Interviewer: What does the binder cover on the target?

Designer: The target is a TfoX/Sxy family protein from Phaeodactylibacter sp., and the sequence shown may be only one domain of it. The binder covers a greasy patch on its strands, with an exposed phenylalanine and neighbouring methionines, edged by loops and several lysines. The patch therefore offers nonpolar contact in the middle and charge partners around it. Everything here is computed, not measured: the structures are models, and the effect of each sequence change is inferred from how a structure predictor rates the interface.

Interviewer: Here are the two chains at the outset.
Target: MALSQDYIDFLMDQLSGFGEVSYKKMFGGAGFYKDGVMFGGIMYDELHFKVDDETRPLYEERGMKPFAPGNKKTKGLPLYYCVPVEVVEDRDELARWASRALKAAKGGK
Starting binder: DNYYEITILDKETGNILAEFEFDGDDRDEVEDIILFALAYVDRNYPDYEPYIEFGKDSATIIVERKQ

The two are predicted to dock like this:
């Protein structure tokens, strides 16, 4: 199935409180950008955010697992986690989690 | 303009299964986009094994049937 534009539109609306977000479609998903930096994306039809050691416990305490396509170790690749549904559905929480993801993404810049 | 290209290639047939091009002057997102490509392979070609070959201005995810 192709990535739903309605889902992209929904996520863009939910992210509107975070600021000026843009996206690019790629490989059947979409990458989300702020300030020219990719902080998240749609992978497996679900929103994922970039994660660092500081934010990892927020995801893991909610039962989220690191993104590992094909159950393979992704050594040397960036760390992403699926965003909990309750966060996606709460615009204020989503903006807070997105801000942490952007900080994680900028950490090597 | 210096573009970077990420390609998914079927080793046995030589077919390009998918590809994505972006501005190569900023390479920070290459590894992020590789994760998207790996997810695409896992979802659409679950019987195939990917491996990555890097070129000067490109990366190729080569897929072949799992043994």
How does this 67-residue minibinder sit on the patch?

Designer: Two of its strands and its first helix gather around the target's Phe27. Ile6, Ile8, Ala18 and Phe20 come from the strands; Ile33, Phe36, Ala37 and Tyr40 come from the helix. Acidic helix residues reach target lysines, with Asp28 pairing with Lys109, Glu29 with Lys24 and Asp32 with Lys50. This is the first working design.

Interviewer: Trial 1 combines two substitutions, F20V on a strand and F36Y on the helix. How do they change binding?

Designer: Together they are predicted to erode it, so the working design stays as it was. Phe20 touches the target's Met26 and Phe27, and the smaller Val20 still does. Phe36 lies across Met26, Phe27, Met38 and nearby glycines. Tyr36 keeps most of that and adds hydrogen bonds to His48 and the backbone of Ala30. The contacts don't explain the decline, and the pair can't be separated.

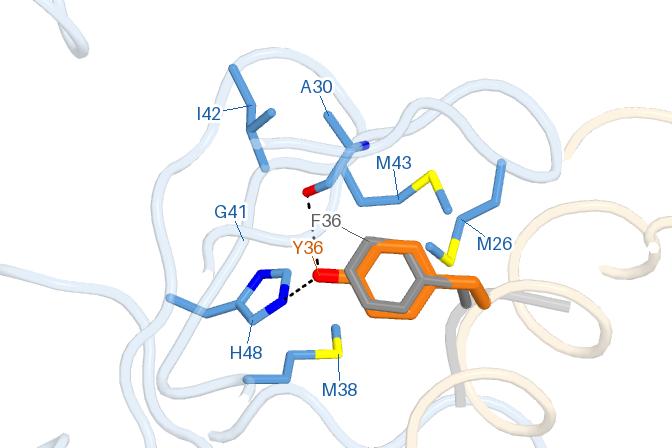
Close-up of F36Y, with the old side chain gray, the new one orange and target residues in blue, including Met26, Ala30, Met38 and His48. Only one of the repeated predictions is pictured each time, with dashes for its possible hydrogen bonds; the text follows the consensus of the predictions, so the two can differ.

Interviewer: Trial 2 is a single substitution on the helix, I33L. How would you categorise it?

Designer: Affinity-reducing, by prediction, and it is not kept. Ile33 rests against the target's Met26 and Phe27, whereas Leu33 reaches only Met26. Binder Glu29 also loses its salt bridge to Lys24. Leucine is just as greasy and much the same size, so the likely problem is its different shape, which gives up Phe27.

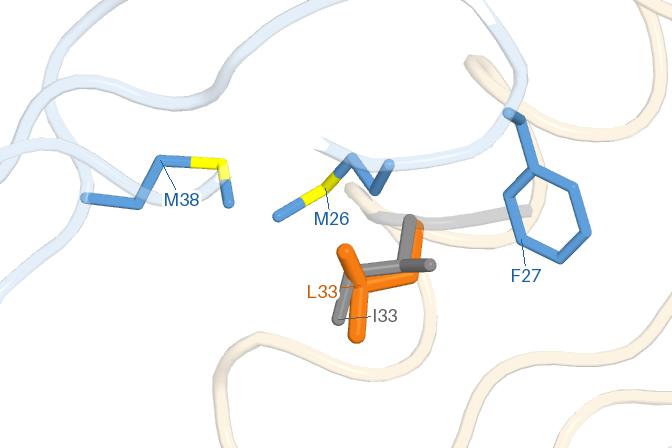
Close-up of I33L beside the target's Met26, Phe27 and Met38.

Interviewer: Trial 3 pairs E31K with I33M, both on the helix. Would you expect them to loosen the binder's hold?

Designer: Yes, the modelled hold loosens, and the working design is unchanged. Glu31 lies against the target's Leu77 and Pro78; Lys31 keeps only Pro78. Met33 trades Phe27 for Met38. Nearby, Phe36 loses its contacts with Gly29 and Gly41. Losing Phe27 again may be part of the cost, but the lysine arrives at the same time, so neither substitution can be blamed alone.

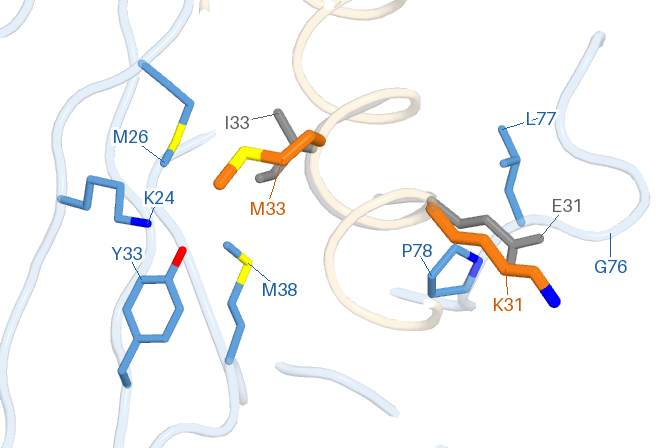
Close-up of I33M and E31K near the target's Met26, Met38, Leu77 and Pro78.

Interviewer: Trial 4 makes D32Y and F36N together, one helical turn apart. Do they improve binding, or are they a liability?

Designer: A liability, according to the prediction, so neither is carried forward. Asp32 holds Lys50 by a salt bridge and Tyr80 by a hydrogen bond. Tyr32 abandons both for Met26, Met38 and Met43, with hydrogen bonds to the backbone of Ala30 and Ile42. Asn36 keeps only Phe27 and Gly28, where Phe36 covered far more. The whole binder shifts, and Ile6, Ile8 and Ala18 come away from Phe27. A small polar asparagine probably suits this greasy surface poorly, though the tyrosine may share the blame.

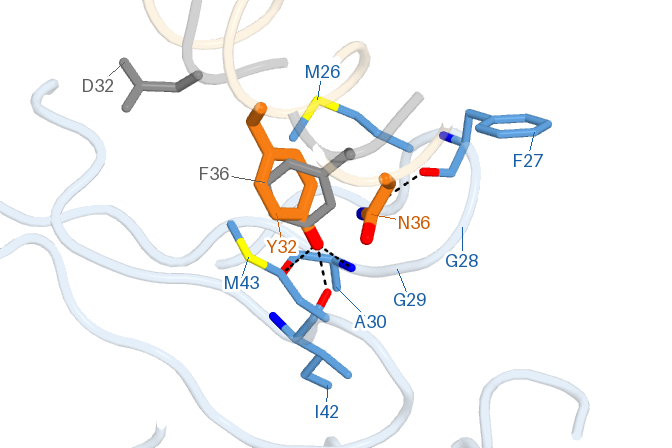
Close-up of F36N and D32Y around the target's Met26, Phe27, Ala30 and Met43.

Interviewer: Trial 5 also changes two helix positions, with D32T and L35D. Does that cost us anything in binding?

Designer: No, the pair is predicted to gain binding, and both substitutions enter the working design. Thr32 keeps Met38 and Tyr80 but gives up Asp32's salt bridge to Lys50. Asp35 touches Phe67 and Pro69, while Leu35 also reached Thr74, Leu77, Pro78 and Tyr80. Binder Asp28 now pairs with Lys50, which may make up for the lost charge contact. Otherwise the contacts don't account for the gain, and it belongs to the pair.

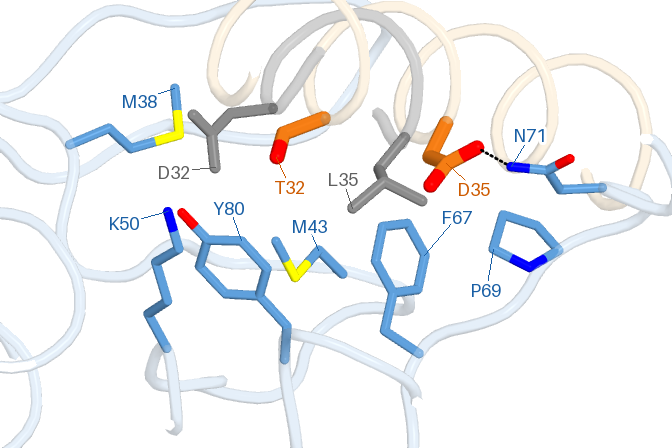
Close-up of L35D and D32T near the target's Lys50, Phe67, Pro69 and Tyr80.

Interviewer: Trial 6 shortens an acid on the helix with E29D. What does it do to binding?

Designer: It erodes it, the model suggests, and Glu29 stays. Glu29 lies against the target's Tyr33 and hydrogen-bonds to it. Asp29 keeps the charge but loses Tyr33, touching Met38 instead. The shorter side chain probably can't make the same contact.

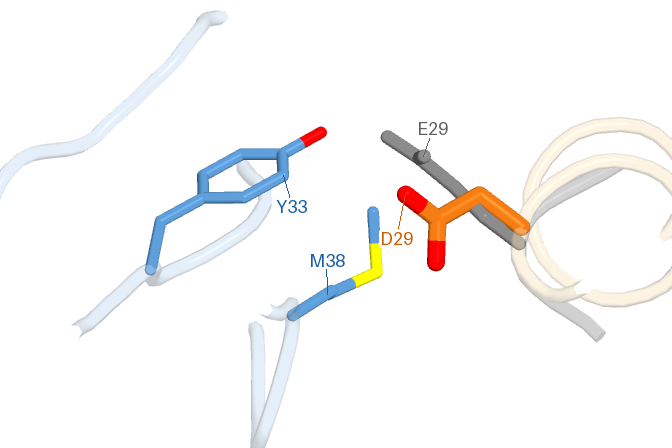
Close-up of E29D beside the target's Tyr33 and Met38.

Interviewer: Trial 7 is R43T, near the far end of the helix. Which category does it fall into?

Designer: Affinity-neutral, as predicted, so the working design keeps Arg43. That arginine touches the target's Met1 and forms a salt bridge with Asp45. Thr43 has no such charge and only grazes Met1 and Tyr44. The salt bridge therefore seems to contribute little here.

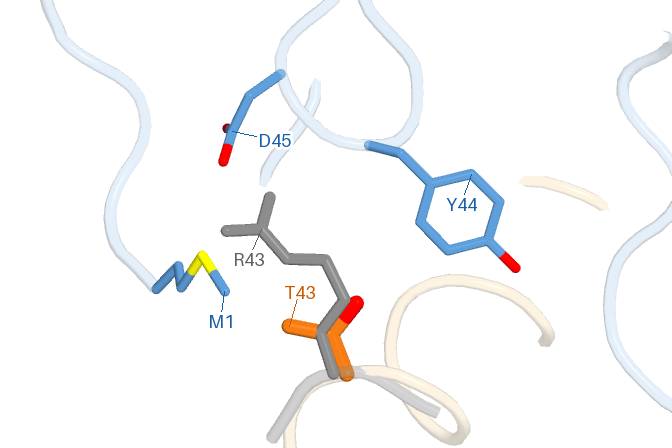
Close-up of R43T near the target's Met1, Tyr44 and Asp45.

Interviewer: Trial 8 puts a long, charged side chain on the helix with A37K. Would you expect it to loosen the hold?

Designer: Yes, and the predicted loss is large; Ala37 remains. Ala37 sits against the target's Phe27. With Lys37, the model no longer settles on a reliable placement for the binder, so there are no new contacts to interpret. A long, positively charged side chain is probably a poor match for the space beside an aromatic ring.

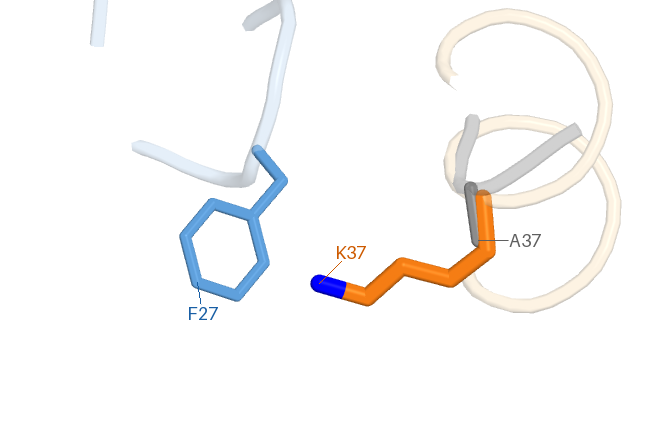
Close-up of A37K beside the target's Phe27.

Interviewer: Trial 9 trims a strand residue and a helix residue, A18G and I33T. Improvement or liability?

Designer: A serious liability, by prediction, and the working design doesn't change. Ala18 touches Phe27, but Gly18 hardly reaches it. In the current model Ile33 meets Met26, Phe27 and Met38; Thr33 keeps Met26 alone. Less nonpolar surface around Phe27 is the likely reason, though the trial can't divide the loss between the two.

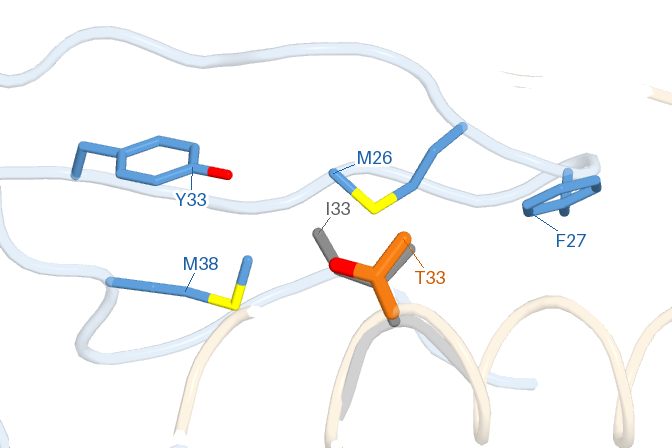
Close-up of I33T beside the target's Met26, Phe27, Tyr33 and Met38.

Interviewer: Trial 10 is A39S, another helix position. Does it cost any binding?

Designer: No cost; predicted binding holds, and the working design keeps Ala39. Both alanine and serine touch the target's Tyr44, Phe67 and Pro69. Serine is only slightly larger, so the added hydroxyl is apparently tolerated.

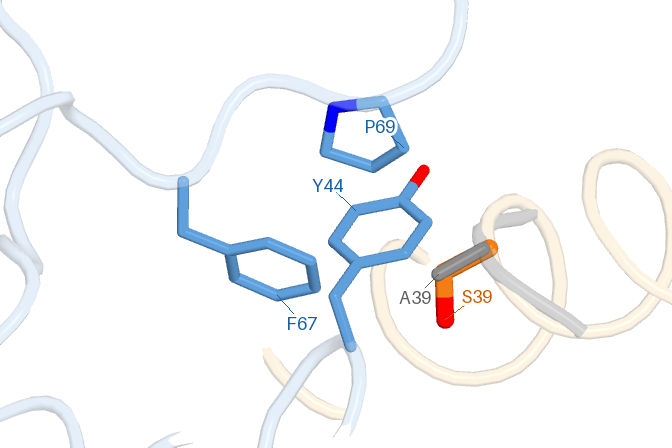
Close-up of A39S near the target's Tyr44, Phe67 and Pro69.

Interviewer: Trial 11 returns to I33L, now with Thr32 and Asp35 in place. How does it change binding this time?

Designer: It is again predicted to erode it, so Ile33 stays. Leu33 keeps Met26 and Met38 but loses Phe27. Phe36 gains contacts with Met38 and Phe67, which don't rescue the design. As before, the lost Phe27 contact is the likeliest reason.

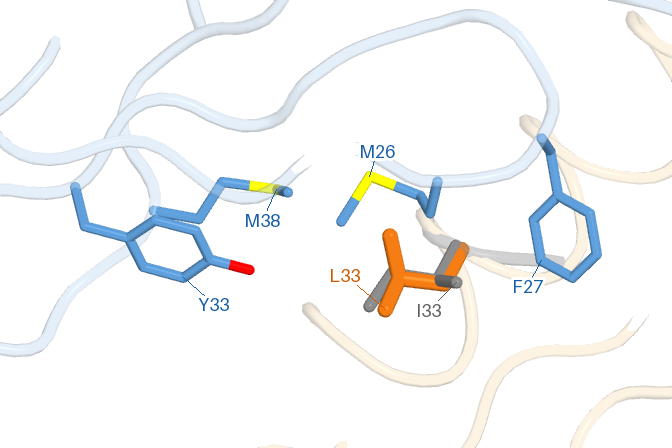
Close-up of I33L in the newer design, beside the target's Met26, Phe27, Tyr33 and Met38.

Interviewer: Trial 12 replaces the acid at 29 with a nonpolar residue, E29V. How do you categorise that?

Designer: Affinity-reducing in the prediction, and it is not adopted. Val29 can't form Glu29's hydrogen bond to the target's Tyr33, and it touches Met38 instead. Thr32 also loses Met38. The missing polar contact with Tyr33 probably matters, as it did with aspartate.

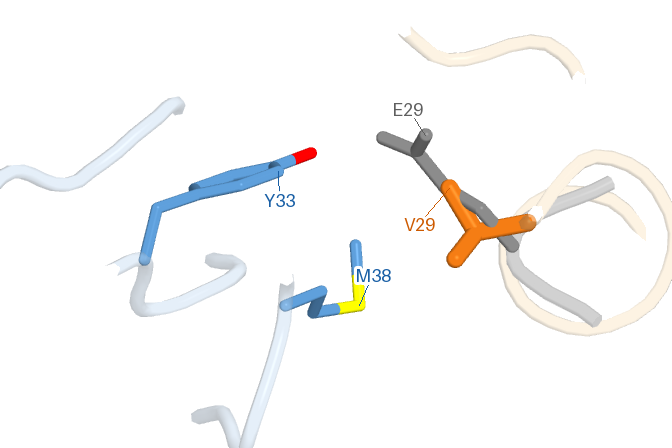
Close-up of E29V beside the target's Tyr33 and Met38.

Interviewer: Trial 13 changes two neighbours on the helix, A37L and L38I. Do they loosen the hold?

Designer: Yes, by a large margin in the model, and neither is kept. Leu37 still touches Phe27 and Ile38 still touches Pro69, so the local contacts look intact. The strand residues Ile6, Ile8 and Ala18, however, all lose Phe27. The bulkier Leu37 may crowd that space, but L38I came with it, so that remains a guess.

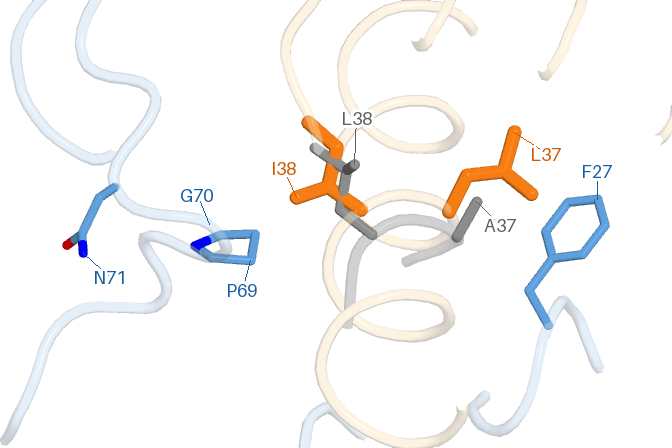
Close-up of L38I and A37L near the target's Phe27, Pro69, Gly70 and Asn71.

Interviewer: Trial 14 is F36M, in the middle of the helix's contact face. Does it improve binding, or is it a liability?

Designer: It is predicted to improve binding, and Met36 joins the working design. Phe36 touches Met26, Phe27, Gly29, Ala30 and Met43. Met36 keeps all of these except Phe27 and adds Phe67. Elsewhere, Asp28 gains contacts with Lys50 and Leu79. A flexible, nonpolar side chain probably suits this surface better than a rigid ring.

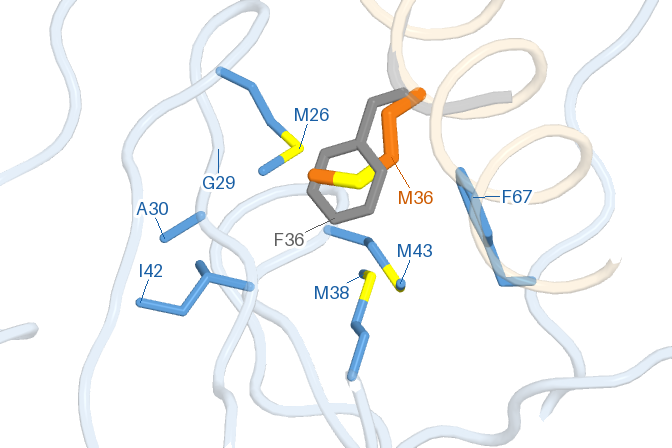
Close-up of F36M among the target's Met26, Ala30, Met43 and Phe67.

Interviewer: Trial 15 makes E29L and I33V together. Is there a cost in binding?

Designer: Yes, a large predicted loss, so the working design stands. Leu29 keeps Met38 but loses Tyr33 and the hydrogen bond to it. Val33 still reaches Met26 and Phe27, though it is smaller than isoleucine. Losing the polar link to Tyr33 is a plausible contributor, but the pair doesn't show how much each substitution costs.

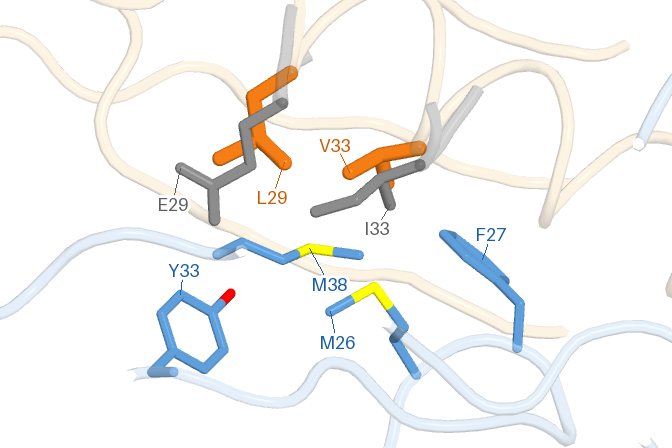
Close-up of I33V and E29L near the target's Met26, Phe27, Tyr33 and Met38.

Interviewer: Trial 16 is E19S, on the second strand. What does it do to binding, briefly?

Designer: It leaves predicted binding as it is, and Glu19 is retained. Both the glutamate and the serine make only marginal contact with the target's Phe27. With so little contact at stake, losing the charge seems to matter little.

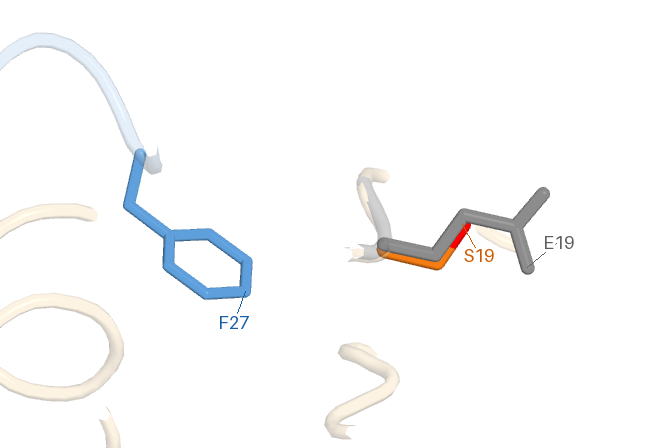
Close-up of E19S near the target's Phe27.

Interviewer: Trial 17 puts a charge on the first strand with I6E and an aromatic ring on the helix with E29Y. Which category?

Designer: Strongly affinity-reducing, the prediction says, and both are dropped. Glu6 still touches Phe27. Tyr29 keeps contact with Tyr33, adds Val37 and hydrogen-bonds to the backbone of Met38, but Glu29's hydrogen bond to Tyr33 is gone. Asp28 also loses Lys50 and Leu79. A charged Glu6 against a greasy ring is a likely problem, though E29Y may contribute too.

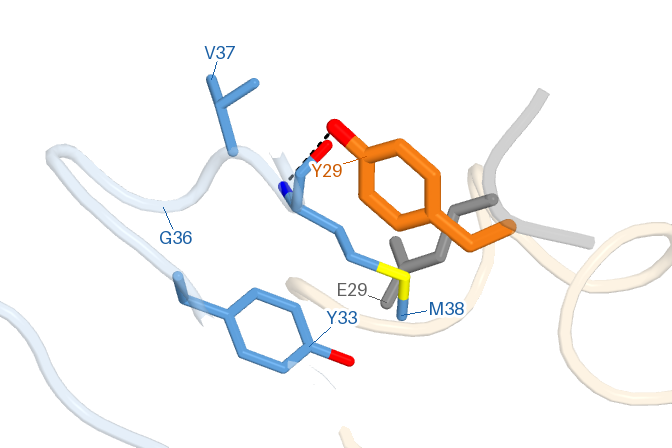
Close-up of E29Y beside the target's Tyr33, Gly36, Val37 and Met38.

Interviewer: Trial 18 joins D42E on the helix with F54Y on the third strand. Would they loosen the hold?

Designer: No, the predicted hold is unchanged, and the working design keeps Asp42 and Phe54. Glu42 preserves Asp42's hydrogen bond to the target's Tyr44. Neither Phe54 nor Tyr54 makes lasting contact with the target. Arg43 loses its contact with Tyr44, without visible penalty. Keeping the acid at 42 probably helps explain the tie.

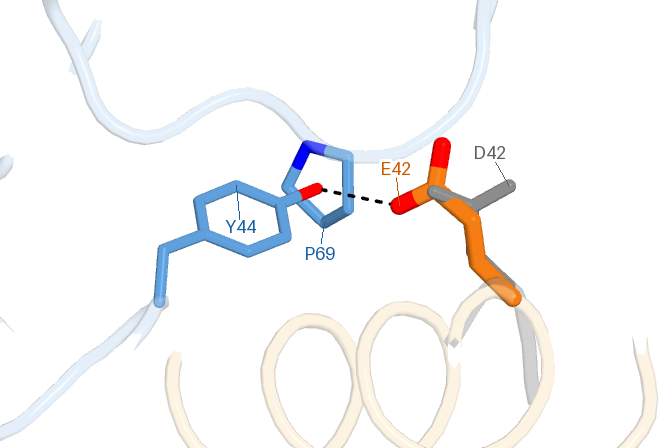
Close-up of D42E beside the target's Tyr44 and Pro69.

Interviewer: Which design comes out best overall?

Designer: The one carrying D32T, L35D and F36M, which is predicted to bind better than the starting design. In its final model, Asp35 also forms a salt bridge with the target's Lys75.
Final binder: DNYYEITILDKETGNILAEFEFDGDDRDEVETIIDMALAYVDRNYPDYEPYIEFGKDSATIIVERKQ

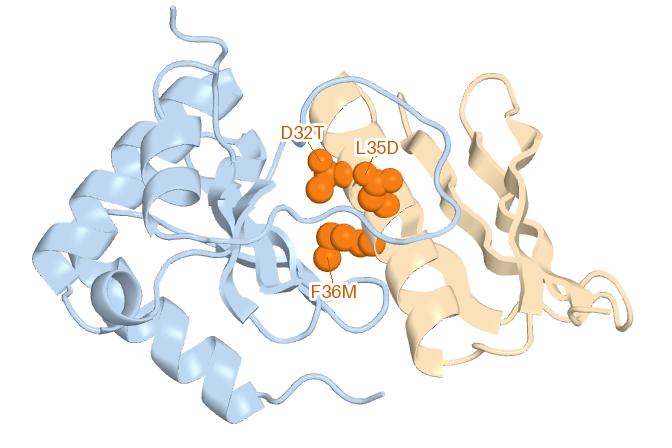
The whole final complex, with the target pale blue, the binder pale orange and the side chains that differ from the start shown as orange spheres.

Interviewer: So what does this target want from a binder?

Designer: The predictions favor a nonpolar cluster around the target's Phe27 and Met26. Ile33 is the best-tested part of it: leucine is worse in both single trials, and methionine, threonine and valine each appear in losing pairs. Position 37 favors small alanine. Lysine there is very costly on its own, and leucine fails badly alongside L38I. Position 36 favors flexible, nonpolar methionine over phenylalanine, while tyrosine and asparagine appear only in losing pairs.

Glu29 should stay, because its hydrogen bond to Tyr33 is lost in all four replacements, and aspartate and valine each fail alone. Thr32 and Asp35 are favored as a pair, with their separate shares unknown. Asp28 offers a useful-looking partner for Lys50.

Positions 19, 39 and 43 tolerate the single changes tried, so they are gentler places to vary the sequence. What to avoid is charge or extra bulk beside Phe27, and trimming the side chains that surround it. The evidence for Ile6 and Ala18 comes only from paired substitutions, so that part of the advice is more tentative.